The starting design was a 112-residue nanobody modelled against a DUF4176 domain-containing protein from Bacillota. All structures and binding effects here are computed estimates, which only experiments could confirm.

Target: MAKQLLPNGSVVTLKGATKKLMTIGIEVEMEGDEKTYDYIAIPYPEGYIDSETMFLFMQEDIENVSFVGFVDAEMQVFRTALEETDENDAEKESDS

Starting nanobody: EVQLVESGGGLVQAGGSLRLSCVASGIRFETSTAAWYRQPPGNERDWVATIGLLRVKYADSVKGRFTVSRDNAKNTLYLQMNSLEPEDTATYYCWDFLAEIWGQGTLVTVSS

The predicted pose of the binder on its target:
């Protein structure tokens, strides 16, 4: 089953952390890093401060979810598209 | 439990070099923002450098002399200090933004 990622605007706390984060992006790639991260987030409640206070992490890094962001039909279409892309990429990798 | 443990401090002659380490347990440096601070004897804790997602920022007083790096596999933050001056004498602390905790510090003494 494909990962059900939290919608943007969700507020979470990571394992070992006390500072809350608000998610602002999903399935994020960084230049020079081959890993795809599940989330990019900014501090809560401050919001965007600078590029040094932005955080990349995986769903398994999350300890608590304080707030689940907005979900509507548009978000569900986006989730479906992400799941199809992930499955297609996996099939391409195994199709040799 | 989350802990930060600094090491590598000691006595060094002016002009010398020293590398400090900060090992984290219970939290991953890879997913966080971390910083080095220092507290000179009888003074307040001063910011030295911050390593974040994209770049490292440095205090003007240490630019060109100090370098921060991170080894995610060892969950360790480093501070390479070159061209040390007596004014760099301080207890050096590691700090983690997400855990909101300090290490216990490591003393650096720079003699003339």
């Amino acid at each position: 089953m494909a990962k059900q990622l939290l919608p943007n605007g969700s507020v979470v706390t990571l394992k070992g952390a006390t500072k809350k984060l608000m998610t602002i992006g999903i399935e994020v790639e960084m230049e020079g890093d081959e890993k795809t991260y599940d989330y990019i987030a900014i501090p809560y409640p401050e919001g965007y401060i600078d590029s040094e206070t932005m955080f990349l992490f995986m769903q398994e890094d999350i300890e608590n979810v304080s707030f689940v962001g907005f979900v509507d039909a548009e978000m569900q279409v986006f989730r479906t598209a992400l799941e199809e892309t992930d499955e297609n990429d996996a099939e391409k990798e195994s199709d040799s | 439990e989350v802990q930060l443990v600094e090491s590598g401090g000691g006595l060094v002659q002016a002009g010398g070099s020293l590398r400090l380490s900060c090992v984290a347990s219970g939290i991953r440096f890879e997913t966080s923002t971390a910083a080095w601070y220092r507290q000179p004897p009888g003074n307040e804790r001063d910011w030295v450098a911050t390593i974040g997602l994209l770049r490292v920022k440095y205090a003007d007083s240490v630019k060109g002399r100090f370098t921060v790096s991170r080894d995610n596999a060892k969950n360790t933050l480093y501070l390479q200090m070159n061209s040390l001056e007596p004014e760099d004498t301080a207890t050096y602390y590691c700090w983690d933004f997400l855990a909101e905790i300090w290490g216990q510090g490591t003393l650096v003494t720079v003699s003339s």

Residues are numbered sequentially along each chain, without an antibody scheme. The binder's CDR3 lay along the target loop carrying Thr18 and Lys19 and reached target Leu21, Pro43 and Phe55. CDR2 sat by a second target loop, around Glu52. CDR1 stretched between the two, touching target Ala17, Phe55, Phe57 and Asp61. Each mutant was built on the current lead, initially this design, and every swap names a binder residue.

## Mutant 1: p.Arg28Gly and p.Ala99Tyr

In CDR1, Arg28 formed a salt bridge with target Asp61, though it also sat near the like-charged target Lys35. In CDR3, the backbone of Ala99 hydrogen-bonded to target Thr18. With both swaps, the complex was predicted to be far less stable, and the lead stood.

No reliable pose emerged, so new contacts could not be read. Losing the salt bridge or crowding the target loop with a tyrosine could each have been responsible.

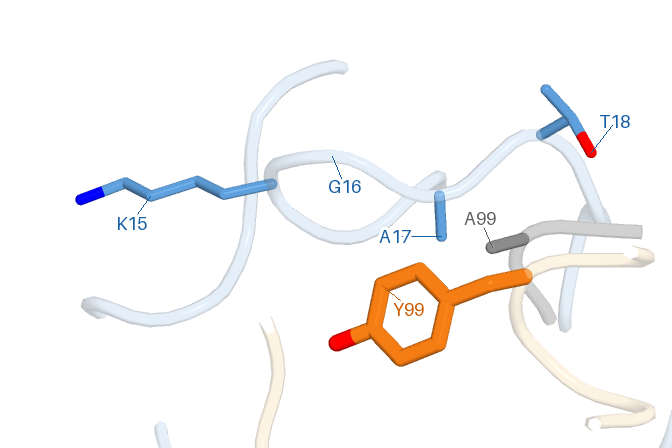
The p.Ala99Tyr swap beside target Lys15, Gly16, Ala17 and Thr18, with the old side chain gray, the new one orange and target residues blue. Only one of the repeated predictions is pictured each time, with dashes for its possible hydrogen bonds; the description keeps to bonds found in a majority of the models.

## Mutant 2: p.Leu54Val

Leu54, in CDR2, rested against target Ser51. With valine there, predicted affinity held steady, and the swap was not kept.

Valine still reached Ser51, suggesting that this small polar neighbour had little use for leucine's extra length.

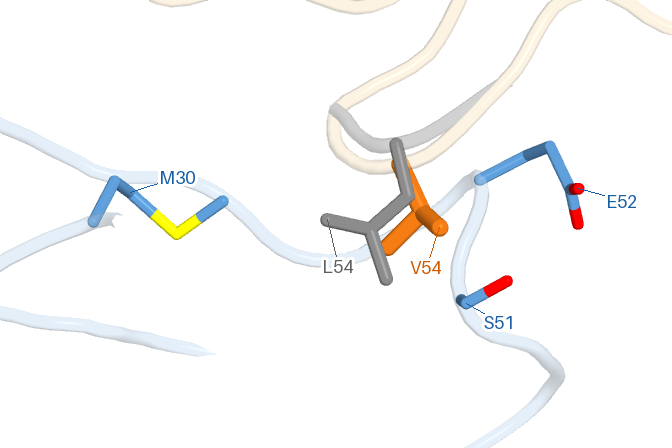
The p.Leu54Val swap with target Met30, Ser51 and Glu52.

## Mutant 3: p.Leu54Phe and p.Glu100Leu

The Ser51 contact of Leu54 was again in play, along with CDR3's Glu100, which hydrogen-bonded to target Thr18 and leaned on target Lys19. Computed binding stayed put, as did the lead.

Phe54 touched target Met30 as well as Ser51. Leu100 lay against Thr18 but gave up the hydrogen bond and the Lys19 contact. A gain may have offset a loss, or neither swap mattered much.

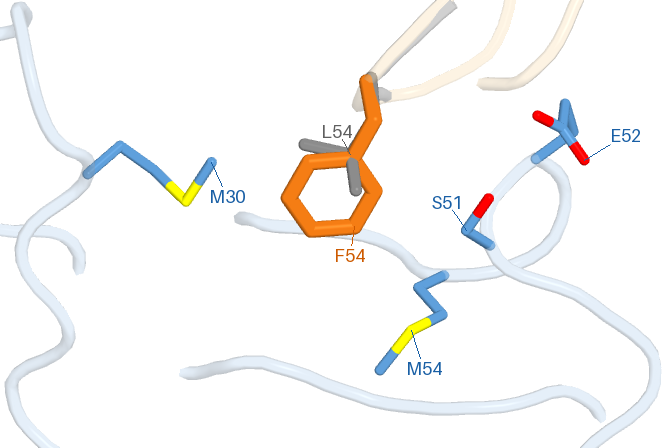
The p.Leu54Phe swap with target Met30, Ser51, Glu52 and Met54.

## Mutant 4: p.Glu30Asp

Glu30, in CDR1, only grazed target Lys35 and Tyr37. The modelled interaction of the aspartate variant matched the current lead's without displacing it.

The shorter acid made no lasting contact, so the original touch had probably contributed little.

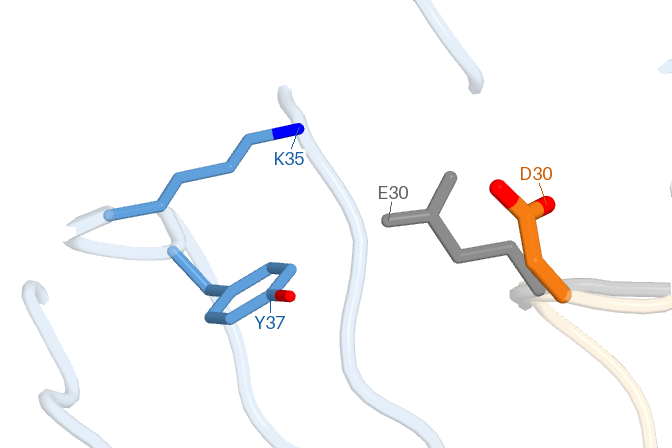
The p.Glu30Asp swap with target Lys35 and Tyr37.

## Mutant 5: p.Ser32Arg and p.Arg55His

CDR1's Ser32 brushed target Phe55, while CDR2's Arg55 lay against target Glu52 in a salt bridge. For this double mutant, the predicted association was on par with the current lead, which stayed.

Arg32 merely skimmed target Lys15, Gly16 and Ala17. His55 hydrogen-bonded to Glu52 through both side chain and backbone. Binder Leu53 also gained hydrogen bonds to Glu52, while Ile27, Leu54 and Lys57 lost contacts. Hydrogen bonding may have stood in for the salt bridge.

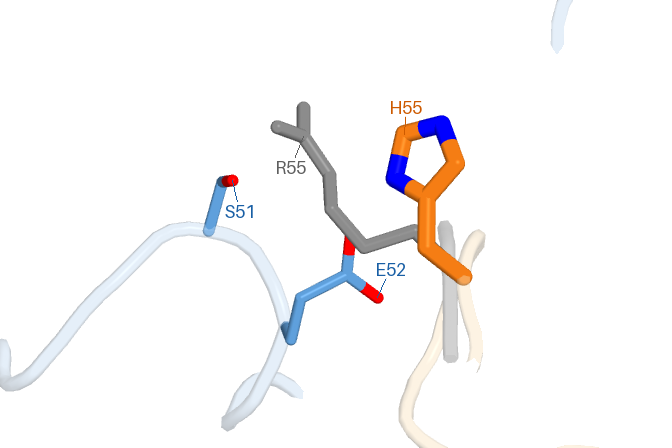
The p.Arg55His swap with target Ser51 and Glu52.

## Mutant 6: p.Leu54Asn

This swap put a polar amide where Leu54 met target Ser51. The complex was expected to be about as stable as before, and leucine remained.

Asn54 left Ser51 and only glanced off target Met30. Hydrophobic packing at this position appeared dispensable.

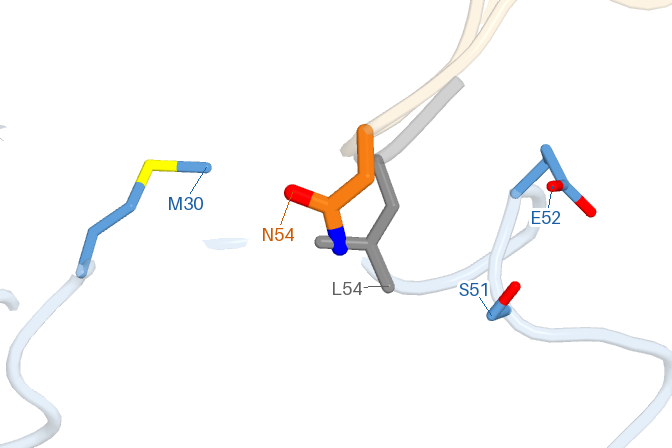
The p.Leu54Asn swap with target Met30, Ser51 and Glu52.

## Mutant 7: p.Phe97Tyr

The CDR3 ring of Phe97 nestled against target Lys19, Pro43 and Phe55. With tyrosine, predicted affinity rose, and this mutant became the current lead.

Tyr97 had the same partners and no identified new hydrogen bond, so the contacts did not explain the gain. A ring with a polar tip may suit a site that mixes nonpolar surface with a lysine.

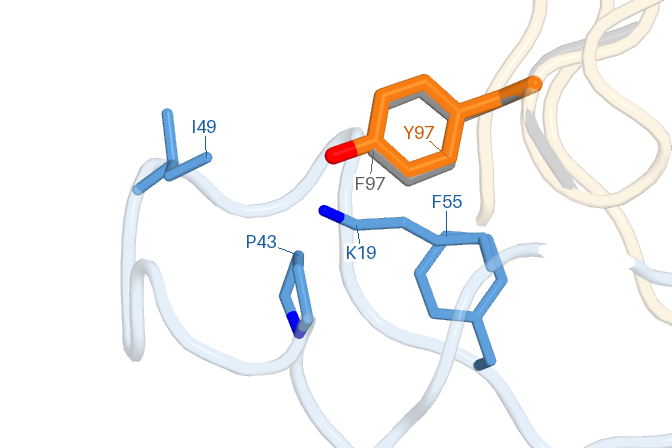
The p.Phe97Tyr swap with target Lys19, Pro43, Ile49 and Phe55.

## Mutant 8: p.Leu53Pro and p.Tyr97Trp

In the current lead, CDR2's Leu53 touched target Met54 and Leu56, and Tyr97 sat against target Lys19, Pro43 and Phe55. Computed binding went down sharply, and both swaps were dropped.

Pro53 kept its neighbours, and Trp97 even added target Ile49 and Thr53, but binder Arg55 lost its salt bridge to target Glu52. Proline may have distorted CDR2, or tryptophan may have been too bulky; the pair could not separate these possibilities.

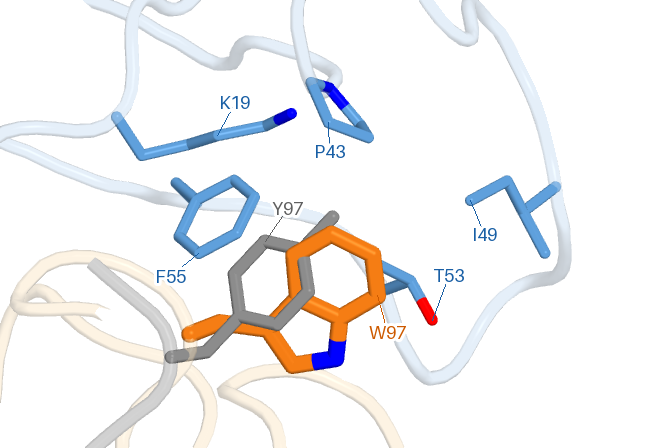
The p.Tyr97Trp swap with target Lys19, Pro43, Ile49, Thr53 and Phe55.

## Mutant 9: p.Tyr97Leu

Here an aliphatic side chain replaced the ring that met target Lys19, Pro43 and Phe55. The modelled interaction lost strength against the current lead, so tyrosine stayed.

Leu97 lost Pro43 and scarcely reached the other two. A new salt bridge between binder Lys57 and target Asp50 did not make up the difference. Leucine probably lacked the reach and flat face to fill the site.

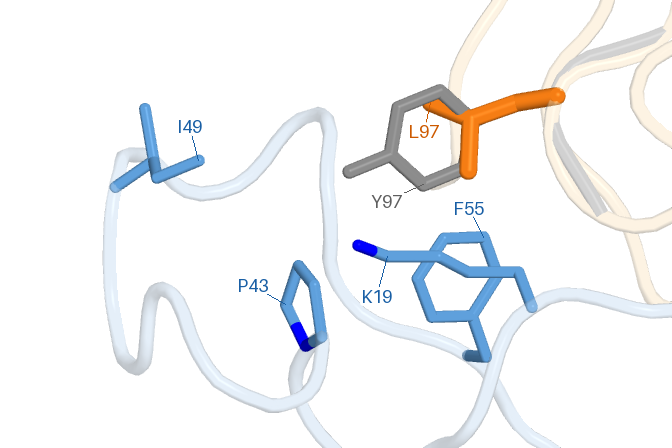
The p.Tyr97Leu swap with target Lys19, Pro43, Ile49 and Phe55.

## Mutant 10: p.Ile27Gly and p.Tyr97His

CDR1's Ile27 covered target Gly16 and Ala17, while Tyr97 occupied its site by target Lys19, Pro43 and Phe55. The predicted association was strongly disfavored relative to the current lead, and neither swap survived.

The binder found no dependable placement. Glycine removes a side chain and loosens a loop, and histidine offers a smaller, more polar ring, so either could have hurt.

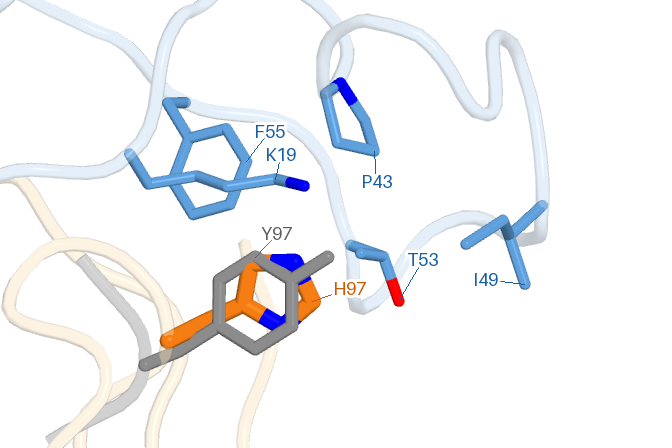
The p.Tyr97His swap with target Lys19, Pro43, Ile49, Thr53 and Phe55.

## Mutant 11: p.Thr31Phe

Thr31, in CDR1, sat against Phe57 on a target strand. With phenylalanine, the complex was computed to be less stable, and threonine was retained.

Phe31 touched target Leu56 instead of pairing with the Phe57 ring. The space perhaps suited a smaller side chain.

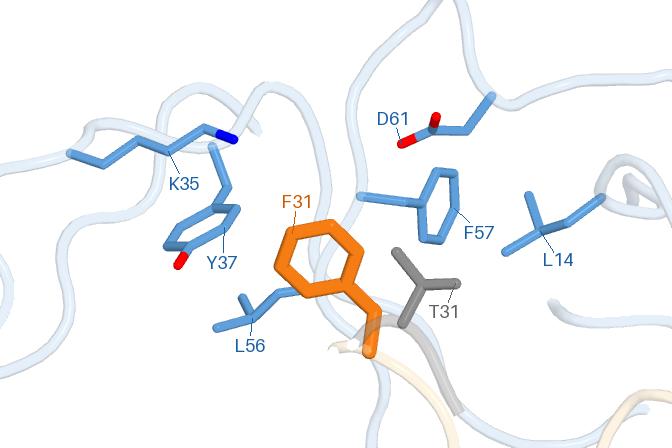
The p.Thr31Phe swap with target Leu14, Lys35, Tyr37, Leu56, Phe57 and Asp61.

## Mutant 12: p.Lys57Arg

Lys57, on the CDR2 side, leaned on target Glu52. With arginine, predicted affinity climbed, making this the current lead.

Arg57 formed a salt bridge with target Asp50, and binder Leu53 gained packing and backbone hydrogen bonds with Glu52. Binder Thr31, Thr33 and Leu54 each gave up a contact. Arginine's broad charged tip pairs well with carboxylates and may have helped CDR2 settle against this acidic loop.

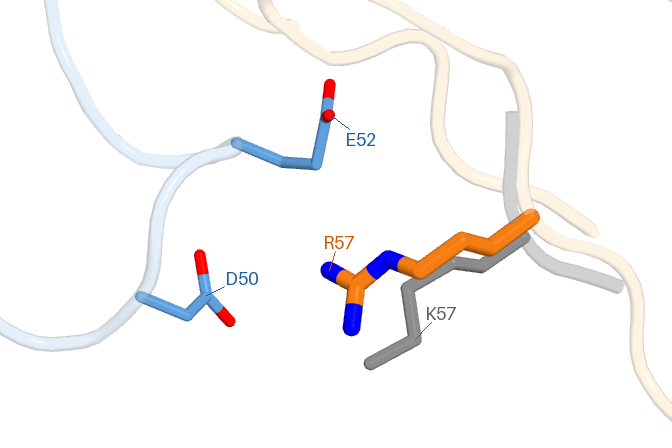
The p.Lys57Arg swap with target Asp50 and Glu52.

## Mutant 13: p.Leu98Ser and p.Glu100Gln

CDR3's Leu98 paired its backbone with target Thr18 and Lys19 and tucked its side chain against target Lys19, Leu21 and Phe55. Glu100 hydrogen-bonded to Thr18 and touched Lys19. Computed binding dropped steeply, leaving the lead unchanged.

Ser98 preserved the backbone bonds but none of the packing, Gln100 made only faint contact, and binder Leu53 let go of target Glu52. The vacated hydrophobic patch was a plausible cause, though the swaps were not separated.

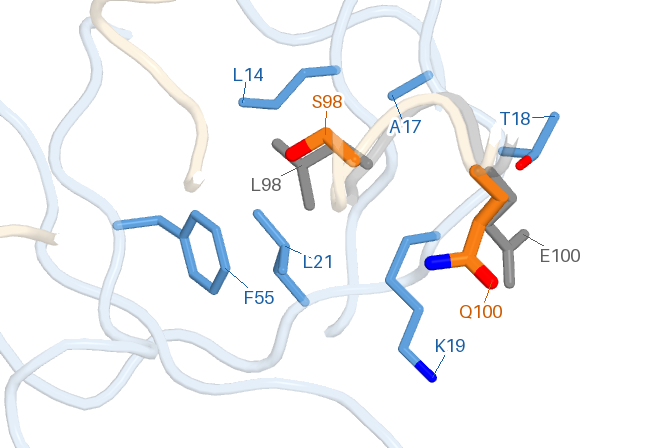
The p.Leu98Ser and p.Glu100Gln swaps with target Leu14, Ala17, Thr18, Lys19, Leu21 and Phe55.

## Mutant 14: p.Leu53Val

Leu53 now touched target Glu52, Met54 and Leu56, with its backbone hydrogen-bonded to Glu52. The valine variant's modelled interaction was weaker than the current lead's, and it was set aside.

Val53 kept only Leu56, and the backbone bonds from binder positions 53 to 55 to Glu52 disappeared, although other contacts formed nearby. The shorter, beta-branched side chain probably seated the loop less well.

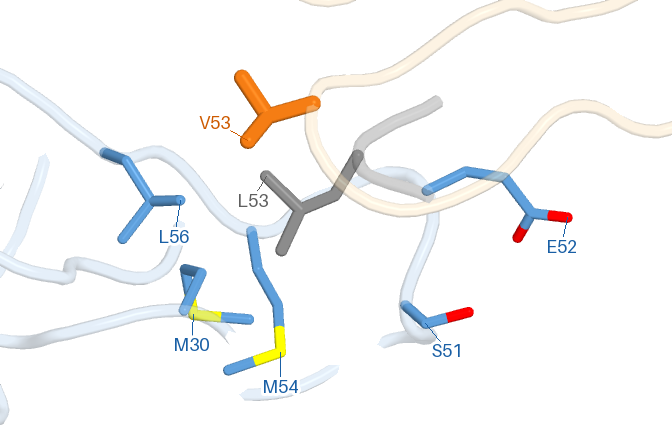
The p.Leu53Val swap with target Met30, Ser51, Glu52, Met54 and Leu56.

## Mutant 15: p.Leu54Thr and p.Arg55Lys

Leu54 now rested on target Met30, Arg55 was salt-bridged to target Glu52, and both backbones hydrogen-bonded to Glu52. The double mutant's predicted association was favored over the current lead, which it replaced.

Thr54 left Met30 and added a side-chain hydrogen bond to Glu52. Lys55 stayed against Glu52 without the salt bridge, and both backbone bonds held. The threonine hydroxyl may have helped grip the carboxylate, but neither swap could be credited alone.

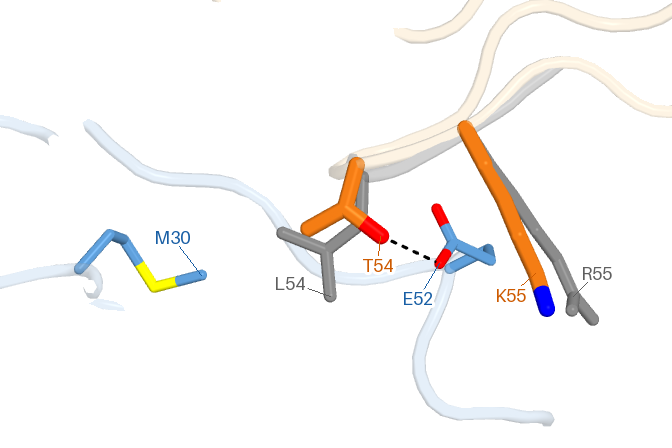
The p.Leu54Thr and p.Arg55Lys swaps with target Met30 and Glu52.

## Mutant 16: p.Gly26Ile

Gly26, in CDR1, lightly touched target Lys15 and Gly16. With isoleucine, the complex was expected to be less stable, so glycine stayed.

Ile26 found no steady partner, and its neighbour Ile27 came away from target Gly16 and Ala17. Glycine may have allowed a backbone shape that a branched residue resists.

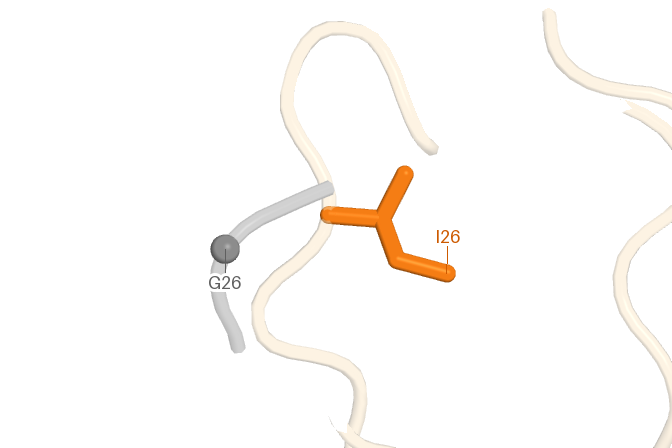
The p.Gly26Ile swap, with the old binder laid onto the new pose and no target residue close enough to draw.

## Mutant 17: p.Leu98Asp

This swap placed an acid where Leu98 met target Lys19, Leu21 and Phe55, above its backbone bonds to target Thr18 and Lys19. Predicted affinity fell heavily, and leucine was kept.

Asp98 retained the backbone bonds and Phe55, but lost its packing with Leu21 and Lys19 and made no salt bridge to that lysine. As with serine, a polar group seemed a poor substitute on this greasy patch.

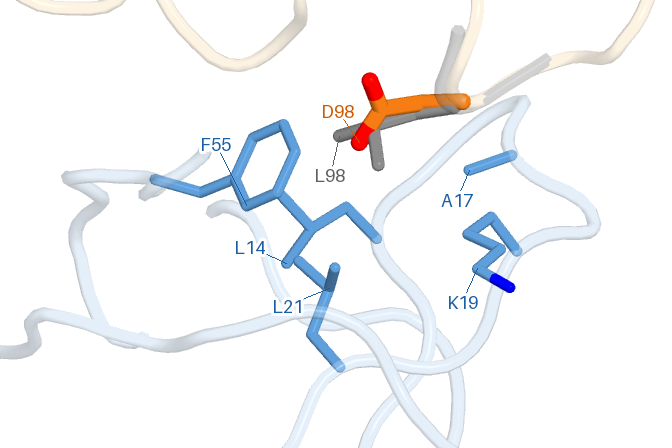
The p.Leu98Asp swap with target Leu14, Ala17, Lys19, Leu21 and Phe55.

## The resulting design

The best design overall was mutant 15, carrying p.Leu54Thr, p.Arg55Lys, p.Lys57Arg and p.Phe97Tyr. Its interface was modelled with confidence, and its predicted binding was far better than the starting design's.

Final nanobody: EVQLVESGGGLVQAGGSLRLSCVASGIRFETSTAAWYRQPPGNERDWVATIGLTKVRYADSVKGRFTVSRDNAKNTLYLQMNSLEPEDTATYYCWDYLAEIWGQGTLVTVSS

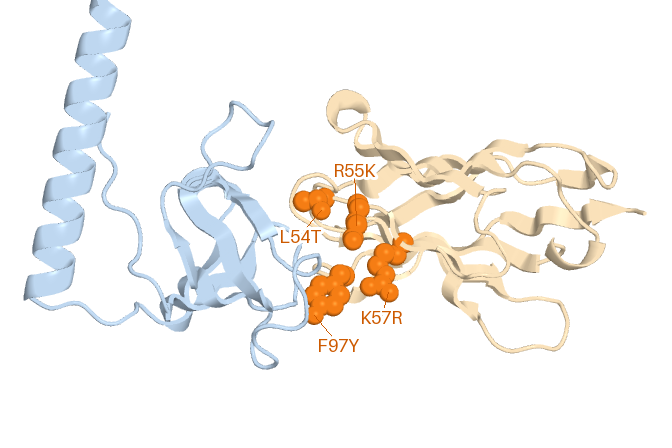
The whole final complex, with the target pale blue, the binder pale orange and side chains that differ from the start as orange spheres.

## What this target wants

In CDR3, the predictions favored tyrosine at binder position 97, against target Lys19, Pro43 and Phe55, and leucine at 98, covering target Leu21 and Phe55. Backbone hydrogen bonds to the target's Thr18–Lys19 loop were not enough without suitable side chains.

In CDR2, they favored leucine at 53, reaching target Met54 and Leu56, with Thr54 and Lys55 together supporting hydrogen bonds around target Glu52. Position 54 was otherwise tolerant. Arginine was preferred at 57, although its salt bridge to target Asp50 did not persist in the final model. In CDR1, the favored design kept Ile27 on target Gly16 and Ala17, and Arg28 paired with target Asp61.

The predictions argued against an acid at 98, leucine at 97, valine at 53, and bulk at 26 or 31. Glycine at 27 or 28, proline at 53, tryptophan or histidine at 97, serine at 98, tyrosine at 99 and glutamine at 100 also deserve caution, though each fared badly only alongside another swap.